Fitting an antibody to a charged patch on NIF3

A surface that mixes charged side chains with prolines and aromatic rings poses an awkward problem. A binder has to cover the greasy parts while leaving every charge it buries with a polar partner. The site here, on NGG1p interacting factor 3 (NIF3) from Actinomycetes, was such a surface, spread across helices, strands and loops, and the binder was an antibody Fv. All structures and binding effects below came from evaluating computer models, and none was measured.

Target sequence: MTSARPDAPGSEGSRPLAPDASPPGRPTRSSGPLDVLVFYSPVEATETVLAAVFAAGAGAIGDYTECAWLVEGSGRFRPGSGARPAIGQVGELEELPEHRVEVVLPRHRRREVVAALRAAHPYEEPAFHVLETADIDPA

Starting antibody: VH: EVQLVESGGGLVQPGGSLRLSCAASGYTFSIYAIHWVRQAPGKGLEWVARVFTLSGSTSYNQKFKGRFTLSVDNSKNTAYLQMNSLRAEDTAVYYCARTHLQWWGQGTLVTVSS VL: DIQMTQSPSSLSASVGDRVTITCRSSQSLEDVNGISLLHWYQQKPGKAPKLLIYTTIILQSGVPSRFSGSGSGTDFTLTISSLQPEDFATYFCSQNLGGSVTFGQGTKVEIK

Predicted complex (target, then binder):
């Protein structure tokens, strides 16, 4: 039967394999490792960017879709002499309202989700990073 | 709906000048870049320049060294391409397009001819 | 400048055919995150180009699923799995790594 732990994604297999350190009992490929996408968006564009990354496979947690965390804040930076800034001028401190957004995604979809972010974001070089989550229970 | 409308094309003599306009509507102008792309008759696409509308920061195809200047007026949601010292080989349809070259105007024809 | 070379320059095909167009860049188009900044456009006579695919693989809204993109680094492919009458057009690849843009020379797809 299923199961593995009650909180495991739908998967099955029952027998541990000694040469493979992976625990058996969970056909967990659908639940594989997770990443967190963190991106920064002008407040006017956030819904458009979220829609794109969700369509690329981000934001699903169990049966919930379109999951994200966001907070409005102030982006702040000073472009250096080698920069070609989309916002502000070289040497000037810039501050602007934006959302910081976090969205969970399956690691195997990282490339597609980041490509979707770049396609939908109003900036040609948007600020973002991808965080890998650690295994909580390394055997 | 996103719309970009170019204007200002026409016939001009070699050595002359022309200013093209790109009027934008249906979106927040200041958070997207504007690009200019041209296409000579029967030829392919050639990128001319890009402006980040909020900062005014520009980038140019080196081919146009100092002859073309891109600017914006955020109060009018309009970008401008000032073209100077025009040559016959500058004859083309000039398009403006928004960030990612996803939304394009209809183009405006510039003809440089004696 | 990054040079973009498309192949073929033109092709003739019938409705229903699988069509493959390639684009090669003179240097890698991967950004620091491993995303290839290679894009595909369709242009019909007298019309502005239409973006089909952004960053190699992202199909734009309203673009039919018969279009797909693949590749990485310097070699990229646009595929039309079953050509339709409205697909007869000229196709361009482009890149925008480093803030400047270059286009391939175009590939004209004609009715056989």
């Amino acid at each position: 039967m299923t199961s593995a732990r009650p909180d495991a994604p739908g998967s099955e297999g029952s027998r541990p394999l000694a040469p493979d350190a992976s625990p058996p009992g969970r056909p967990t490929r659908s639940s594989g490792p997770l990443d967190v996408l963190v991106f920064y968006s002008p407040v006017e564009a956030t819904e458009t960017v979220l829609a794109a990354v969700f369509a690329a496979g981000a934001g699903a947690i169990g049966d919930y879709t379109e999951c994200a965390w966001l907070v409005e804040g102030s982006g702040r930076f000073r472009p250096g002499s080698g920069a070609r800034p989309a916002i502000g001028q070289v040497g000037e401190l810039e501050e602007l309202p934006e959302h910081r957004v976090e969205v969970v995604l399956p690691r195997h979809r990282r490339r597609e989700v980041v490509a979707a972010l770049r396609a939908a974001h109003p900036y040609e070089e948007p600020a973002f990073h991808v965080l890998e989550t650690a295994d909580i229970d390394p055997a | 709906e996103v719309q970009l409308v170019e204007s200002g094309g026409g016939l001009v003599q070699p050595g002359g000048s022309l200013r093209l306009s790109c009027a934008a509507s249906g979106y927040t102008f200041s958070i997207y870049a504007i690009h200019w792309v041209r296409q000579a008759p029967g030829k392919g696409l050639e990128w001319v320049a890009r402006v980040f509308t909020l900062s005014g920061s520009t980038s140019y195809n080196q081919k146009f060294k100092g002859r073309f200047t891109l600017s914006v007026d955020n109060s009018k949601n309009t970008a401008y391409l000032q073209m100077n010292s025009l040559r016959a080989e500058d004859t083309a349809v000039y398009y403006c397009a928004r960030t990612h070259l996803q939304w394009w105007g209809q183009g405006t024809l510039v003809t440089v001819s004696s | 400048d990054i040079q973009m070379t498309q192949s073929p320059s033109s092709l003739s095909a019938s409705v229903g055919d699988r069509v493959t167009i390639t684009c090669r860049s003179s240097q890698s188009l991967e950004d620091v995150n491993g995303i290839s900044l290679l894009h595909w456009y369709q242009q019909k006579p007298g019309k502005a180009p239409k973006l089909l695919i952004y960053t190699t693989i992202i199909l734009q809204s309203g673009v039919p699923s018969r279009f797909s993109g693949s590749g990485s680094g310097t070699d990229f492919t646009l595929t039309i799995s079953s050509l339709q009458p409205e697909d007869f057009a000229t196709y361009f690849c482009s890149q925008n790594l480093g803030g400047s843009v270059t286009f391939g020379q175009g590939t004209k797809v004609e009715i056989k």

Antibody residues carry H: or L: for the heavy or light chain and are numbered sequentially along each, while target residues have no prefix. Each candidate was built from, and compared with, the best design so far, called the incumbent.

In the starting model, the heavy chain gathered around a target loop containing P122 and E124, with H:H35 and H:R50 meeting the glutamate. The light chain lay along the helix from R111 to A119, where L:D31 formed a salt bridge with R118.

The first candidate was H:L54P, in CDR-H2, where the leucine rested against I87. Predicted affinity rose, and this became the incumbent. The proline only grazed E94, but H:F52 now reached F77 and Y123, and H:S55 also met F77. Proline restricts the backbone, so the benefit may have come from how it positioned its neighbours.

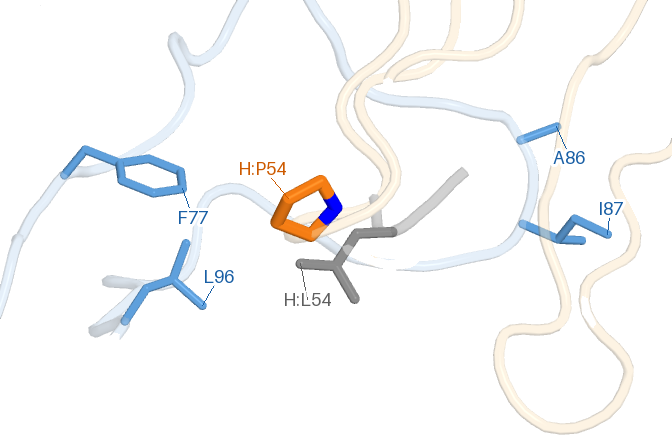
H:L54P near target F77, A86, I87 and L96, with the old side chain in gray, the new one in orange and target residues in blue. In every panel, a dashed line is a polar contact in that particular model; the text counts only contacts that most of the models share.

Next came H:T99S in CDR-H3. The threonine hydrogen-bonded to the P122 backbone and lay against P122 and E124. Predicted affinity held about level, so the incumbent stayed. Serine kept the hydrogen bond but gave up the packing, and H:H100 lost touch with A119. Threonine's methyl group was apparently dispensable.

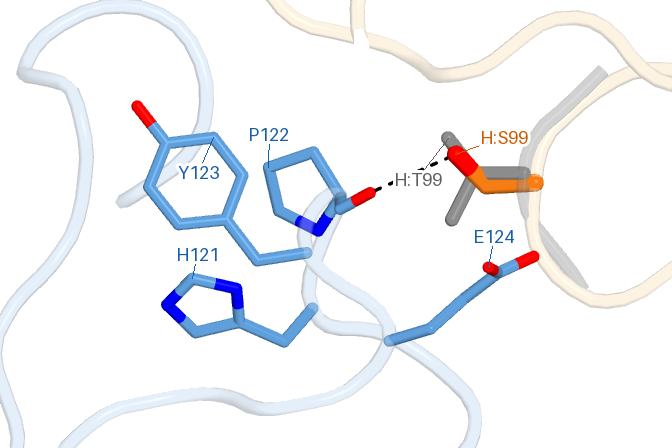
H:T99S beside target H121, P122, Y123 and E124.

H:T28H+H:I31Y altered CDR-H1, where the threonine touched E44 and the isoleucine sat against P42, E44 and P122. Predicted affinity fell sharply, and the pair was dropped. The model could not place this antibody reliably, leaving no contacts to interpret. Larger rings may have crowded the site, but neither change could be blamed alone.

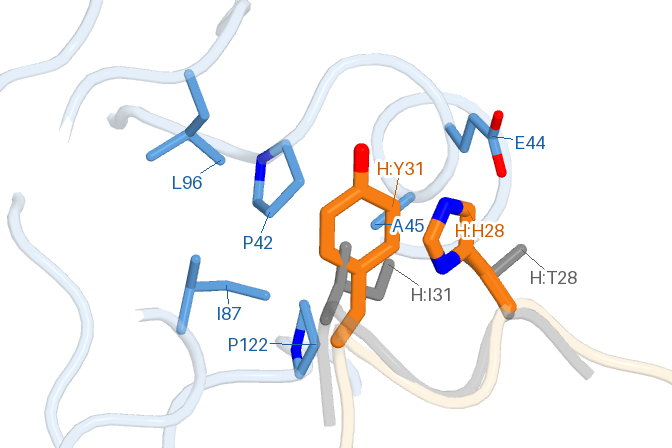
H:T28H+H:I31Y with target P42, E44, A45, I87, L96 and P122.

In the same loop, H:A33Y replaced an alanine that just brushed P122 and E124. This raised predicted affinity and gave a new incumbent. The antibody settled differently, with the tyrosine against Y123 and E124. H:S55 traded its F77 contact for a hydrogen bond to E94, and H:H100 leaned onto R118. The ring probably filled space that alanine had left empty.

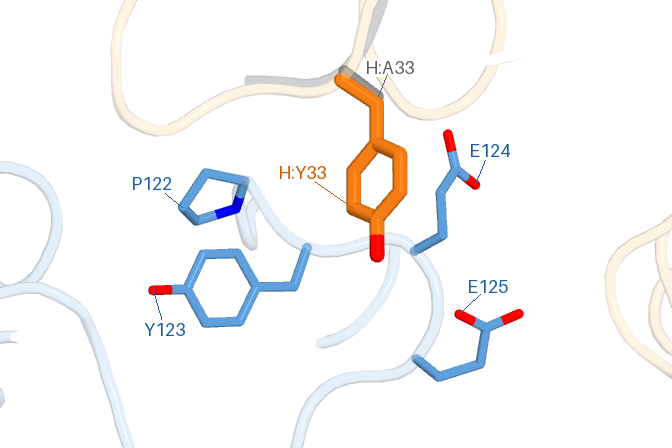
H:A33Y beside target P122, Y123, E124 and E125.

H:S55A removed the CDR-H2 hydroxyl that bonded to E94. Predicted affinity hardly moved, and serine was retained. Alanine still touched E94, while H:H100 exchanged its packing against R118 for a hydrogen bond to the A119 backbone. The serine's bond seemed to be worth little, as is common when water can offer a similar one.

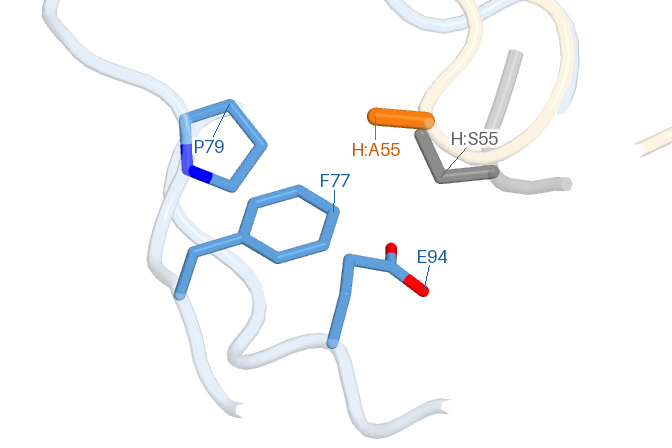
H:S55A near target F77, P79 and E94.

H:Y33M put a flexible chain in place of the ring lying against Y123 and E124. Predicted affinity fell, so tyrosine stayed. Methionine reached only E124, and as the complex rearranged, H:F52 left F77 and H:S55 left E94. A broad, rigid side chain seemed to support this region better.

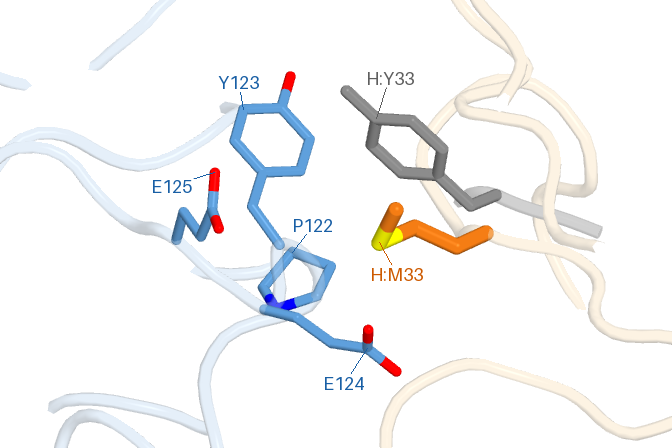
H:Y33M with target P122, Y123, E124 and E125.

With H:I31E, an acid replaced the isoleucine touching P42, E44 and P122. A large fall in predicted affinity ruled it out. The glutamate made only glancing contact with E44, T48 and P122, and the antibody moved, losing F77 and E94. New contacts, including a salt bridge from H:R50 to E124, did not compensate. Repulsion from E44 and the loss of nonpolar contact with the prolines were likely causes.

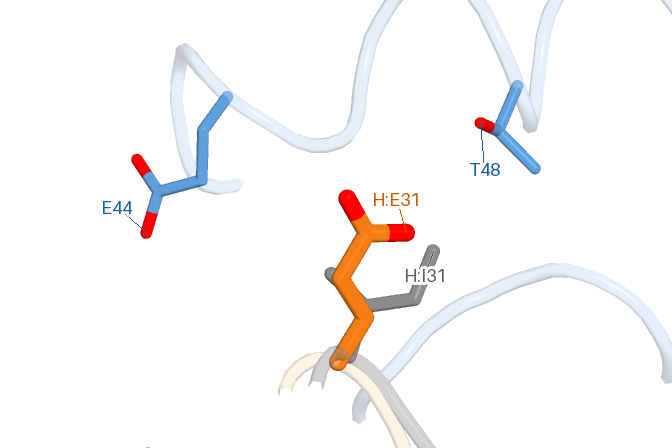
H:I31E near target E44 and T48, with the old binder laid onto the new pose.

On the light chain, L:N96Y changed a CDR-L3 asparagine that lightly touched E124. The candidate lost predicted affinity and was set aside. Tyrosine found no lasting partner on the target. In the altered pose H:R50 paired with E124, but the H:S55 bond to E94 disappeared, as did the contacts of H:S57 with P79 and H:T99 with Y123. The added bulk may have disturbed the heavy chain's fit.

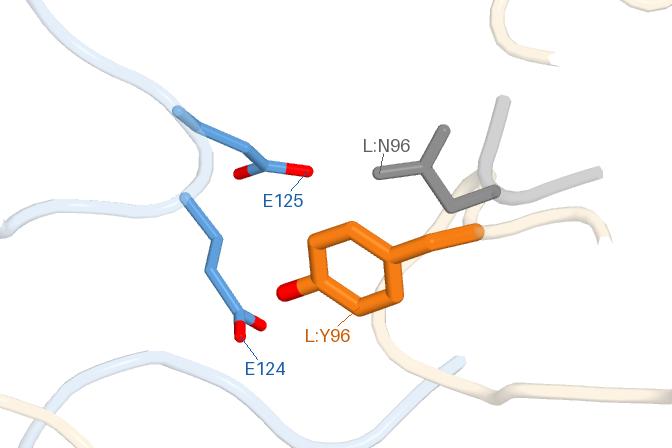
L:N96Y near target E124 and E125.

H:P54L restored the original leucine in place of the proline, which by now rested on L96. Predicted affinity was essentially unchanged, and proline remained. Leucine touched both F77 and L96, and the antibody repositioned, gaining contacts along the helix while losing some at E44, E94 and P79. Proline's earlier advantage seemed to depend on its surroundings, which now included H:Y33.

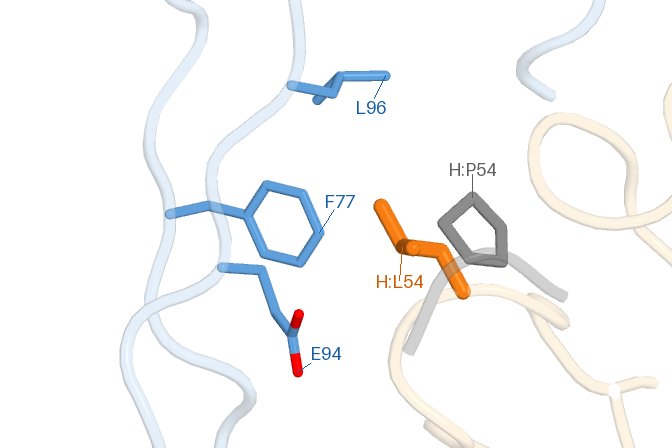
H:P54L beside target F77, E94 and L96.

H:Y33I offered a branched side chain where the tyrosine met Y123 and E124. Predicted affinity dropped steeply, and the change was discarded. Isoleucine touched only E124, and the binding geometry changed. That glutamate gained a salt bridge with H:R50 but lost its hydrogen bonds to H:H35 and the H:H100 backbone. Like alanine and methionine, isoleucine missed Y123, suggesting that the ring's shape mattered more than greasiness.

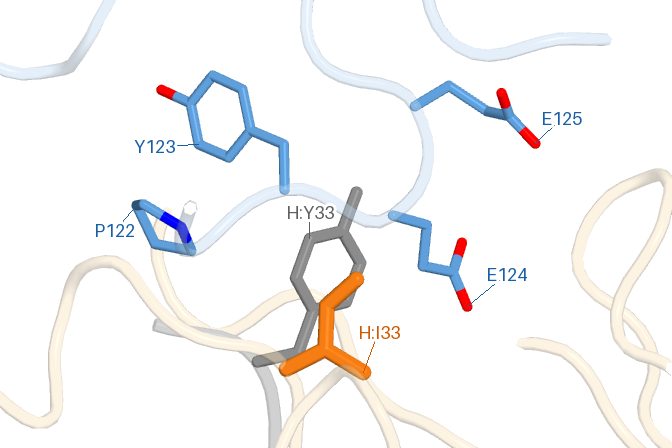
H:Y33I with target P122, Y123, E124 and E125.

H:I31V+L:L37W trimmed the isoleucine against P42, E44 and P122 and enlarged the CDR-L1 leucine against R118. Together they lowered predicted affinity, and neither was kept. Both new residues retained the old partners, though L:N33 slipped away from F128. The contacts did not reveal which change was responsible.

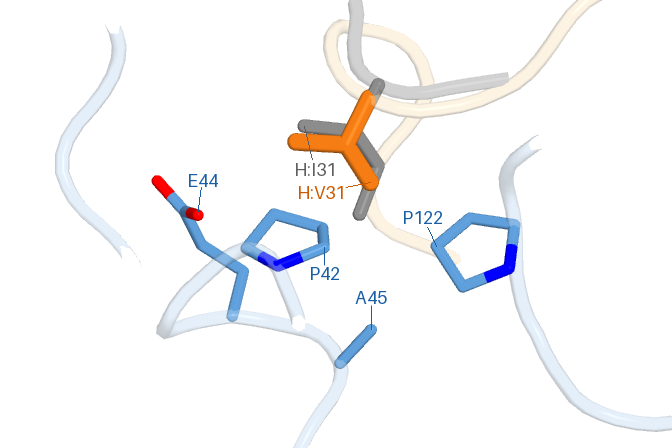
H:I31V, from the paired change, near target P42, E44, A45 and P122.

L:N33F replaced the CDR-L1 asparagine lying against F128. The result was a near tie in predicted affinity, leaving the incumbent in place. Phenylalanine also touched F128, while contacts elsewhere came and went. Pairing aromatic rings brought no evident benefit here.

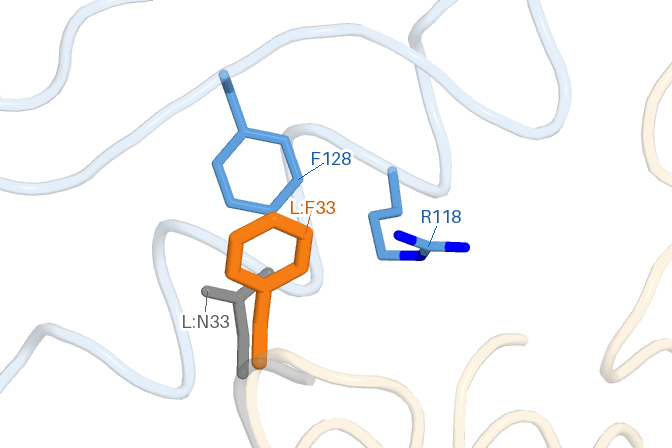
L:N33F beside target R118 and F128.

Nearby, L:I35W changed an isoleucine that sat against R111 and V114. Predicted affinity fell a long way, and isoleucine was kept. Tryptophan touched the same residues, and the only contact lost was between H:S57 and P79. That hardly explained the size of the fall, although the large ring may have fitted poorly against the helix.

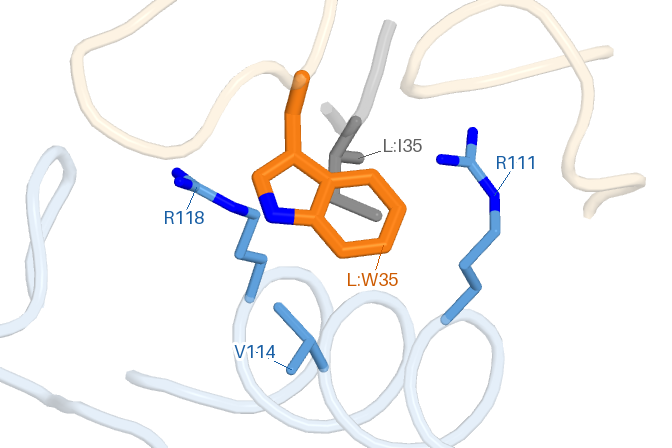
L:I35W with target R111, V114 and R118.

L:I57F+L:I58L altered CDR-L2, where L:I57 had no consistent target partner and L:I58 touched A115. Predicted affinity rose, and the pair entered the incumbent. Phenylalanine lay against R111, E112 and A115, leucine kept the A115 contact, and the H:S55 bond to E94 was lost. The ring plausibly helped by covering alanine and the carbon stems of the charged side chains, but neither change was tested alone.

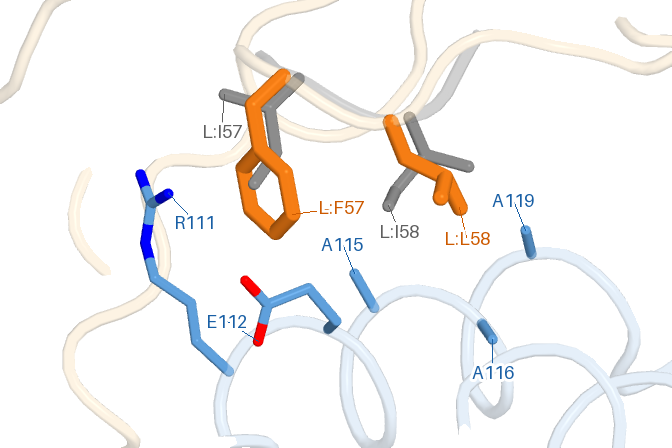
L:I57F+L:I58L beside target R111, E112, A115, A116 and A119.

That incumbent was the best design overall, carrying H:A33Y+H:L54P+L:I57F+L:I58L. Its predicted affinity was far above that of the starting antibody, and its interface was modelled with confidence.

Final antibody: VH: EVQLVESGGGLVQPGGSLRLSCAASGYTFSIYYIHWVRQAPGKGLEWVARVFTPSGSTSYNQKFKGRFTLSVDNSKNTAYLQMNSLRAEDTAVYYCARTHLQWWGQGTLVTVSS VL: DIQMTQSPSSLSASVGDRVTITCRSSQSLEDVNGISLLHWYQQKPGKAPKLLIYTTFLLQSGVPSRFSGSGSGTDFTLTISSLQPEDFATYFCSQNLGGSVTFGQGTKVEIK

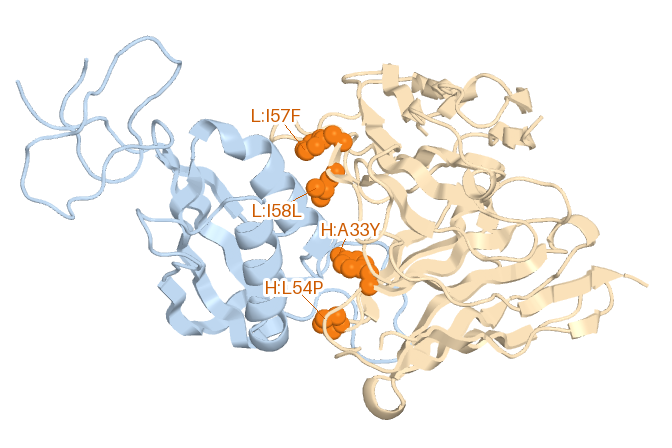
The whole final complex, with the target in pale blue, the binder in pale orange and side chains that differ from the start as orange spheres.

On the loop from P122 to E125, the predictions favored tyrosine at H:33 against Y123 and E124, and a compact nonpolar residue such as isoleucine at H:31 against P42 and P122. Polar partners surrounded these: H:H35 bonded to E124, H:R50 paired with E125, and H:T99 and H:H100 bonded to the target backbone. H:F52 covered F77 and Y123. On the helix, the favored design kept the L:D31 salt bridge to R118 and placed phenylalanine and leucine at L:57 and L:58 over A115.

There was latitude at H:55, H:99 and L:33, and at H:54 once H:Y33 was present. The predictions argued against an acid at H:31, aliphatic replacements for H:Y33, tryptophan at L:35 and tyrosine at L:96. Rings were favored where they reached additional target surface, and brought no predicted gain where they only repeated the contacts of a smaller side chain.